A serine flanked by an aspartate and a leucine marks the site on this Streptomyces acyl carrier protein; in this protein family, it is the serine that carries the phosphopantetheine arm. A helical minibinder of 68 residues was modelled against the surface around it. Binding was never measured: the structures and effects described here all came from structure prediction.

Target sequence: MATTASHLIEILSHKFDLGDHITPTTPFTDLDLDSLVLVELAVILSRTYGVPVDESELAEAGTVDEVVALLATKRTAAA

Starting binder: PSRKEYRKIGKEVFRDLLAQAKRKGESPAAIKAIKDEMKEFVHLLLDEDADDEEFEAFLERLRRRRRQ

Backbone model:
Amino acid sequence: MATTASHLIEILSHKFDLGDHITPTTPFTDLDLDSLVLVELAVILSRTYGVPVDESELAEAGTVDEVVALLATKRTAAA
Amino acid sequence: PSRKEYRKIGKEVFRDLLAQAKRKGESPAAIKAIKDEMKEFVHLLLDEDADDEEFEAFLERLRRRRRQ
Repeated sequence: MATTASHLIEILSHKFDLGDHITPTTPFTDLDLDSLVLVELAVILSRTYGVPVDESELAEAGTVDEVVALLATKRTAAA
Repeated sequence: PSRKEYRKIGKEVFRDLLAQAKRKGESPAAIKAIKDEMKEFVHLLLDEDADDEEFEAFLERLRRRRRQ
């Protein structure tokens, strides 16, 4: 079963090599995320989900769960 | 070099540029300009057709800026 959270964790774990222990509640501050990684993630998510995502919004969200909620909110508003 | 290697190099260069800007007390506009370069670099990382020459040219421009 694939979920939005699972997809985000896969990107963080494999594309960015941030570890294989990331959970939906792991704070981004516990990961080696910097501005470049967050900018790249924002571009990836914008393309994948068809909604505008900015790196500051990802930093503010702070976990995978909060990013999923952010994306869900943006997709409802766009519909 | 692979895309992962270029990402690692870019992380270091941009970290240095942002730290340098903080030390110099540069304006919010100057910080934004660095972040705009980060977005351009990200688009290069995600461009499947980008080659090593494009990456090296981009990085050399950033390194030149860091030396200032």

The binder's first helix presented mostly basic side chains to a polar region that included target K15, D17, D32, D34 and E40. Its second helix lay against target L36, V39, V43 and I44. Each variant was made from, and compared with, the working design, meaning the best one up to that point.

## Variant 1: K4→H and L45→R

K4, in the first helix, paired with target D17 and hydrogen-bonded to the backbone of target H14. L45, in the second, only grazed target E40. The variant was expected to be a weaker binder and was set aside. R45 formed a salt bridge with target E40, but H4 made no consistent contact. The new charge pair may not have repaid the loss of the lysine's interactions, although either substitution could have been responsible.

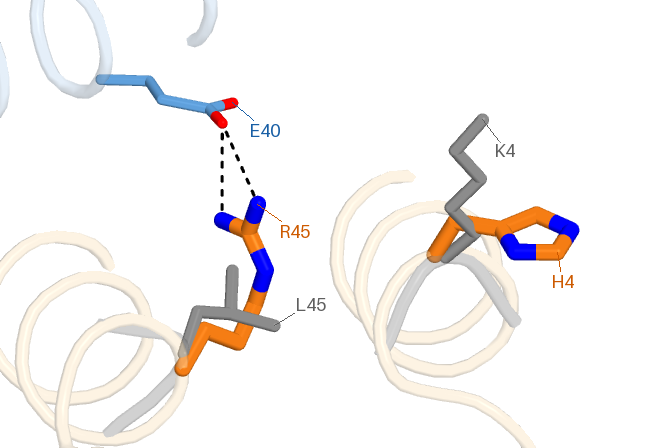
K4→H and L45→R near target E40, with the old binder laid onto the new pose, old side chains in gray, new ones in orange and target residues in blue. These views use one predicted model apiece and draw its polar contacts as dashes; only those that persist from model to model count as bonds in the text.

## Variant 2: K39→R and L46→D

Both positions lay in the second helix, K39 against target V39 and L46 against target E40, V43 and I44. A weaker binder was expected from this pair. R39 merely brushed target V39 and V43, while D46 lost the leucine's contacts and scarcely reached target K15. A short carboxylate was probably ill suited to a nonpolar patch bordered by another acid.

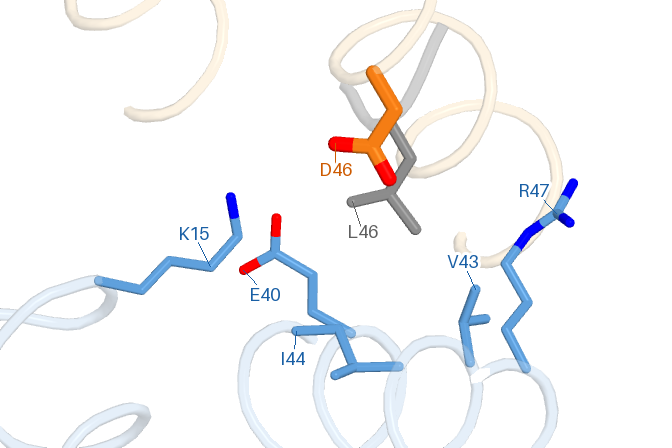
L46→D with target K15, E40, V43, I44 and R47.

## Variant 3: R7→G and L46→Y

R7, in the first helix, bridged to target E40, touched target F16 and hydrogen-bonded to the backbone of target K15. L46 again started against target E40, V43 and I44. Predicted binding was essentially unchanged, and the starting design stayed in place. The pose shifted: G7 had no lasting contact, Y46 lay against target I44 and R47, and binder K11 took up a salt bridge with target E40. These gains may have offset the missing arginine.

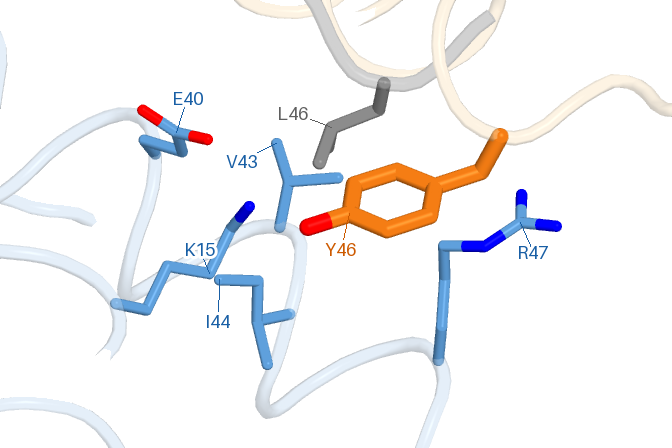
L46→Y with target K15, E40, V43, I44 and R47.

## Variant 4: R7→G and M38→G

The same substitution of R7 was combined with one at M38, which rested on target S35 and L36 from the second helix. This variant was expected to be a much weaker binder. The model could not place it reliably, so no new contacts could be read. Removing a large side chain from each helix may have left too little to locate the binder.

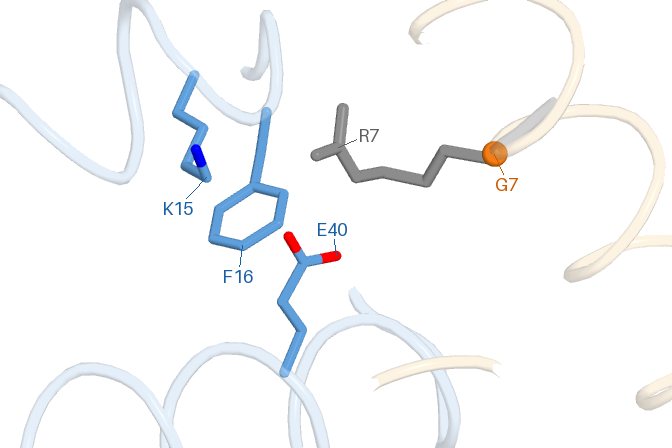
R7→G near target K15, F16 and E40, with the variant laid onto the earlier design's pose.

## Variant 5: V42→F

V42 sat in the second helix, touching target V39, E40 and V43. With phenylalanine there, the protein was expected to be a stronger binder, and it became the working design. F42 kept all three contacts and also reached target L36, so the ring probably covered nonpolar surface that valine was too small to span. Nearby, binder K11 gained a salt bridge with target E40, and binder L46 now lay against target R47.

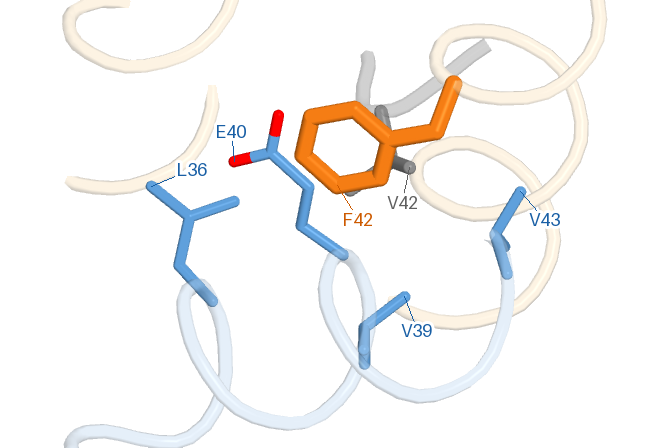
V42→F with target L36, V39, E40 and V43.

## Variant 6: R7→H and K35→F

R7 linked the backbone of target K15 to the carboxylate of target E40. K35, in the second helix, passed lightly over target S35, V39 and E55. The result was expected to be a much weaker binder. H7 hydrogen-bonded to target E40 and F35 touched target S35, but neither position 7 nor binder K11 now formed a salt bridge with that glutamate. Lost charge pairing may have contributed, as may the bulk of F35.

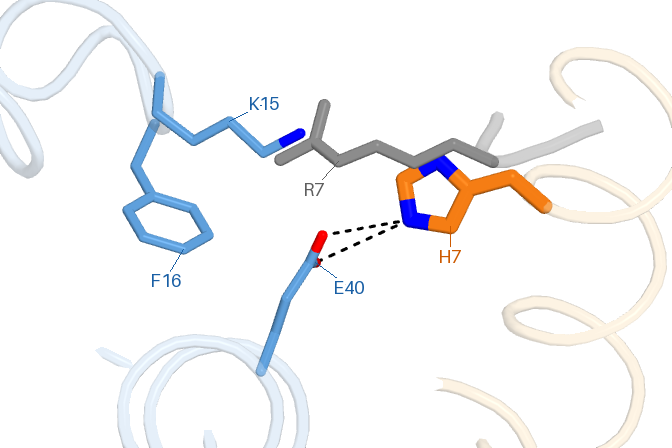
R7→H with target K15, F16 and E40.

## Variant 7: R7→E, K11→Y and L46→H

R7 and K11 both paired with target E40 from the first helix, K11 also touching target L36, while L46 met target R47. The variant was expected to bind about as well as the working design and was not kept. E7 paired with target K15 but sat near the like charge of target E40. Y11 contacted target L36 and V37, H46 contacted target I44 and R47, and both hydrogen-bonded to target E40. Neutral donors could apparently stand in for salt bridges in this combination.

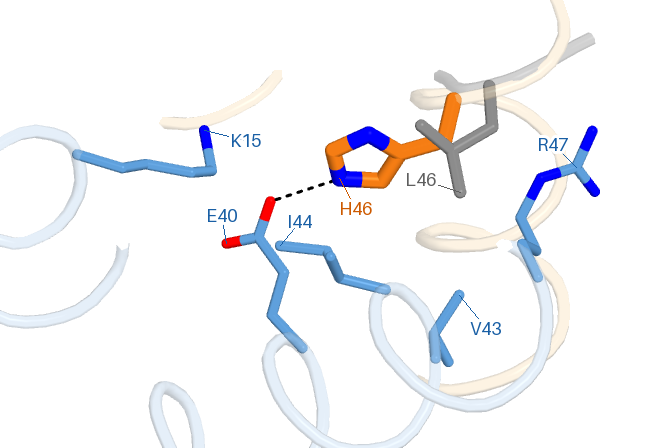
L46→H with target K15, E40, V43, I44 and R47.

## Variant 8: F14→I and M38→G

F14, in the first helix, hardly reached target L36, whereas M38 lay against both target L36 and V39. Together the substitutions were expected to give a stronger binder, and both entered the working design. I14 made firm contact with target L36, G38 only skimmed target V39, and binder K35 settled against that valine. Trimming two bulky residues may have let the helices fit more closely around the target's leucine.

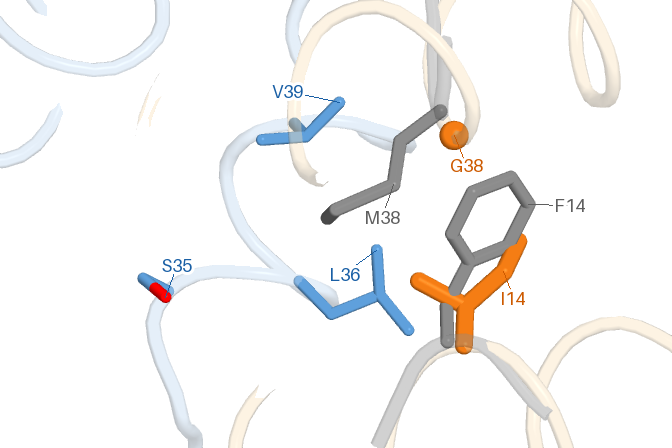
M38→G and F14→I with target S35, L36 and V39.

## Variant 9: H43→S

H43, in the second helix, rested against target V43. Serine left the expected binding much the same, so histidine was retained. S43 had only a glancing contact with the valine, which suggested that this interaction contributed little.

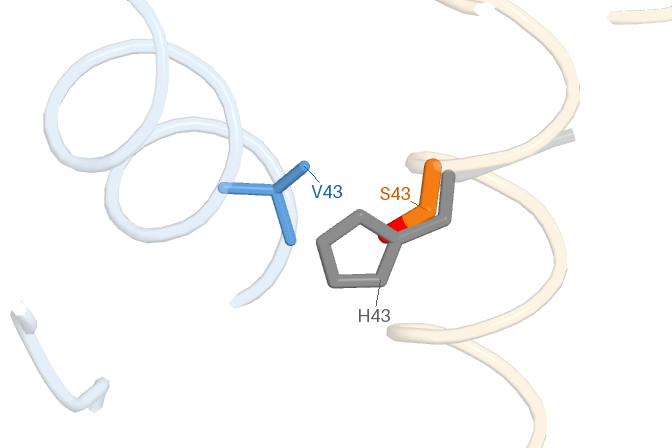
H43→S with target V43.

## Variant 10: K11→R

K11 lay along target L36 and formed a salt bridge with target E40. Arginine here was expected to make a weaker binder. R11 kept the salt bridge but left target L36 for target F16 and the backbone of target K15, where binder R7 lost its own contacts. Preserving the charge was not enough, possibly because the leucine contact mattered more.

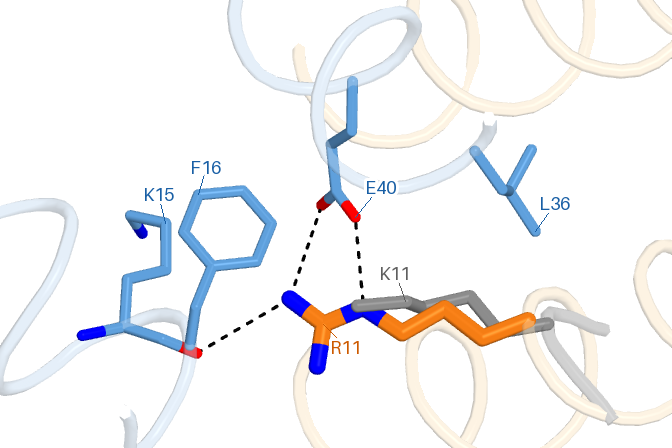
K11→R with target K15, F16, L36 and E40.

## Variant 11: I14→F

I14 touched target L36, and this substitution restored the original phenylalanine while leaving G38 in place. The reversion was expected to be a weaker binder. F14 still touched target L36, so the contacts alone did not explain the difference. The comparison did isolate a preference for isoleucine in this background, perhaps a matter of shape.

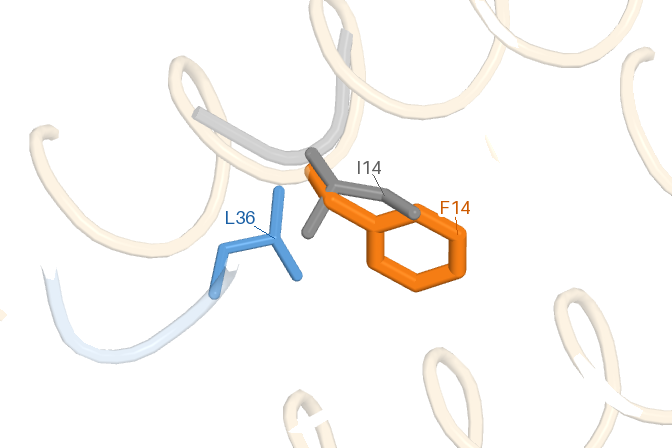
I14→F with target L36.

## Variant 12: L18→F

L18 lay in the first helix, at the fringe of target S35 and L36. The phenylalanine variant was expected to be a weaker binder. F18 came no closer to either residue, and binder K11 lost some contact with target E40. The ring apparently added bulk without covering more of the target.

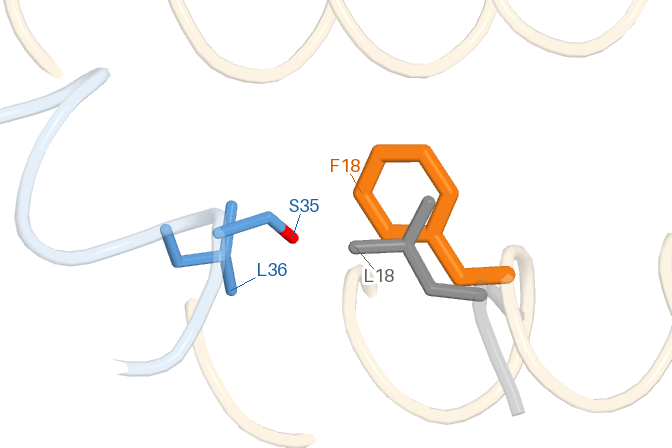
L18→F with target S35 and L36.

## Variant 13: K11→L, K35→L and L46→Y

K11 contacted target L36 and paired with target E40; K35 contacted target V39 and paired with target E55. L46 touched target R47, to which its backbone was hydrogen-bonded. This combination was expected to be a stronger binder, and all three substitutions were carried forward.

L11 and L35 both met target L36, with L35 also touching target S35. Y46 kept the backbone bond, spread across target K15, E40, I44 and R47, and hydrogen-bonded to the glutamate. Broader nonpolar burial and the tyrosine's polar contact probably outweighed the lost salt bridges, but no single substitution could be credited.

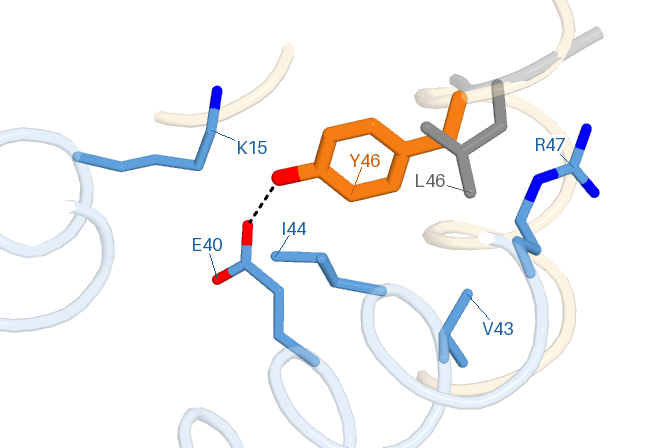
L46→Y with target K15, E40, V43, I44 and R47.

## Variant 14: F42→H and Y46→W

F42 covered target L36, V39, E40 and V43, and Y46 stretched from target K15 to R47. Exchanging both rings was expected to produce a much weaker binder. H42 retained only target E40 and V43, while W46 retained only target I44 and R47 and made neither of the tyrosine's hydrogen bonds. Being aromatic was apparently insufficient: histidine is smaller and more polar than phenylalanine, and tryptophan lacks tyrosine's hydroxyl.

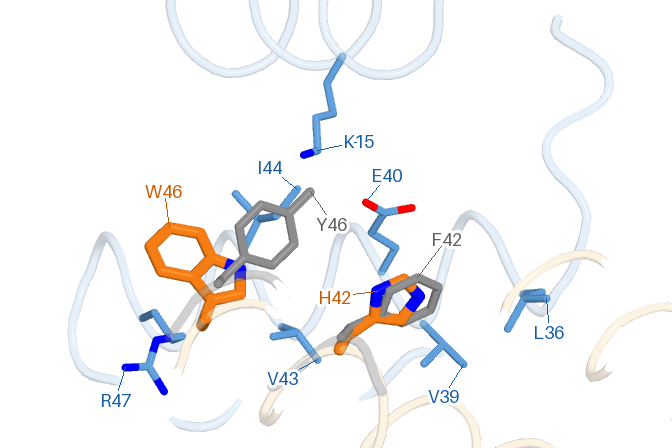
Y46→W and F42→H with target K15, L36, V39, E40, V43, I44 and R47.

## Variant 15: K39→R

K39 lay against target V39. With arginine, no real change in binding was expected, and lysine stayed. R39 made the same contact, presumably through its similar aliphatic stem. This pointed to L46→D as the likelier liability in variant 2, although the background had since changed.

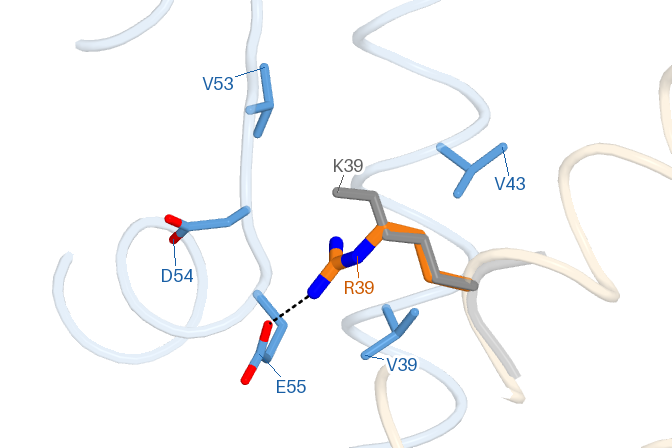
K39→R with target V39, V43, V53, D54 and E55.

## Variant 16: R7→N, G38→E and H43→T

R7 touched target F16 and paired with target E40, G38 lay just clear of target L36 and V39, and H43 met target V43. The triple variant was expected to be a much weaker binder. No dependable pose emerged, leaving the cause uncertain. Asparagine could not supply the arginine's charge, and a glutamate at 38 would have faced nonpolar side chains.

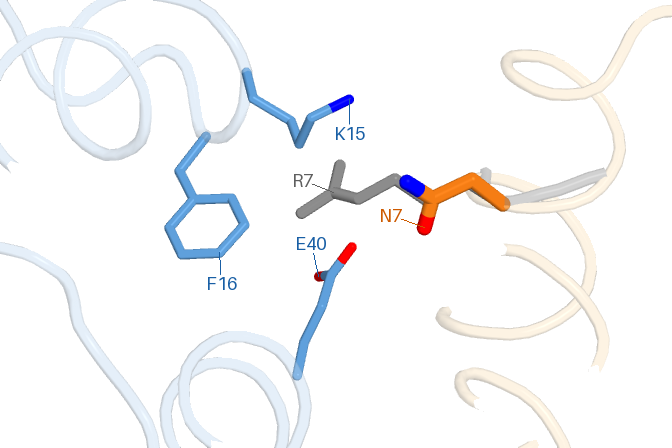
R7→N near target K15, F16 and E40, with the variant laid onto the earlier design's pose.

## Variant 17: R7→I and F42→W

R7 supplied the remaining salt bridge to target E40, beside the contacts of F42 with target L36, V39, E40 and V43. A much weaker binder was expected. I7 made no persistent contact, W42 no longer reached target L36, and binder Y46 lost its packing against target K15 and E40. The missing arginine, the larger ring or both may have unsettled the arrangement around the glutamate.

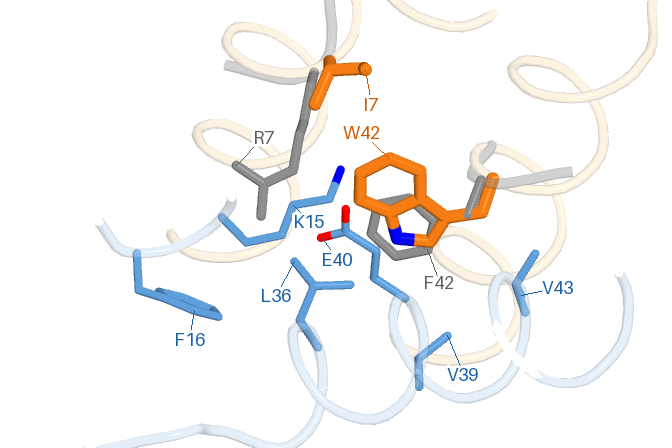
F42→W and R7→I with target K15, F16, L36, V39, E40 and V43.

## Variant 18: L45→K

L45 made only marginal contact with target E40. The lysine variant was expected to be a much weaker binder. K45 paired with target E40, but it also approached the positive charge of target K15, and binder R7 lost its salt bridge. The new cation seemed to displace an existing partner while adding repulsion. As in variant 1, a salt bridge from position 45 came with poorer predicted binding.

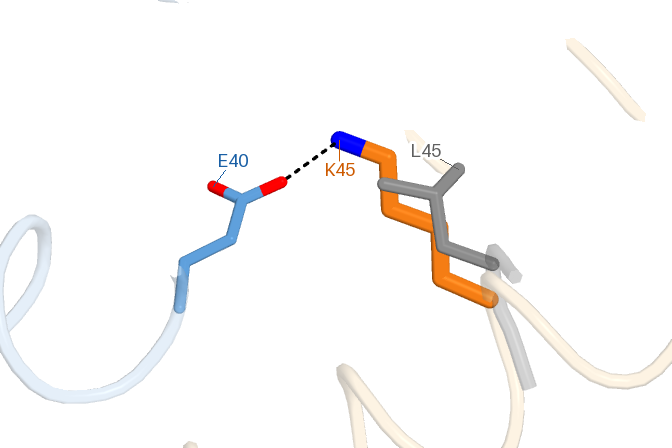
L45→K with target E40.

## Variant 19: R15→Q

Binder R15, in the first helix, formed a salt bridge with D34 in a target loop. With glutamine, the design was expected to be a weaker binder, and arginine was retained. Q15 touched target L36 but left the aspartate unpaired, suggesting that the charge pair was worth more than the added packing.

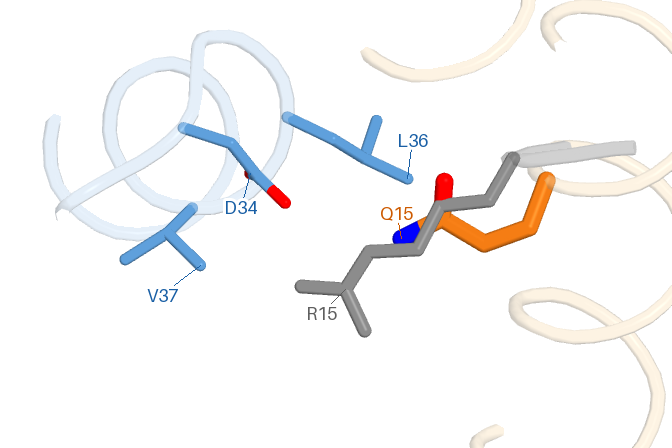
R15→Q with target D34, L36 and V37.

## The final design and its target

Variant 13 was the best design overall. It carried K11→L, F14→I, K35→L, M38→G, V42→F and L46→Y, had a confidently modelled interface, and was expected to be a much stronger binder than the starting protein.

Final binder: PSRKEYRKIGLEVIRDLLAQAKRKGESPAAIKAILDEGKEFFHLLYDEDADDEEFEAFLERLRRRRRQ

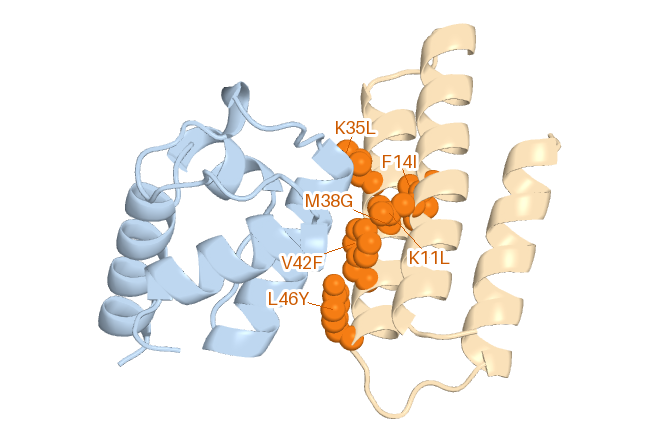
The final complex, with the target in pale blue, the binder in pale orange and side chains that differ from the start as orange spheres.

The predictions favored close-fitting nonpolar side chains around target L36: leucines at binder positions 11 and 35, isoleucine at 14, and phenylalanine at 42, which also covered target V39 and V43. Glycine at 38 suited this arrangement. Tyrosine at 46 extended the interface to target I44 and R47 while hydrogen-bonding to target E40. At the polar border, the predictions favored R15 opposite target D34 and R7 opposite target E40, although R7 was never changed alone and some combinations tolerated its loss. Position 39 accepted lysine or arginine, and position 43 histidine or serine.

The predictions disfavored phenylalanine at 14 or 18, arginine at 11, a cation at 45 and loss of the charge at 15. On the less certain evidence of combined substitutions, they also argued against acids at 38 or 46 and against other rings in place of F42 and Y46.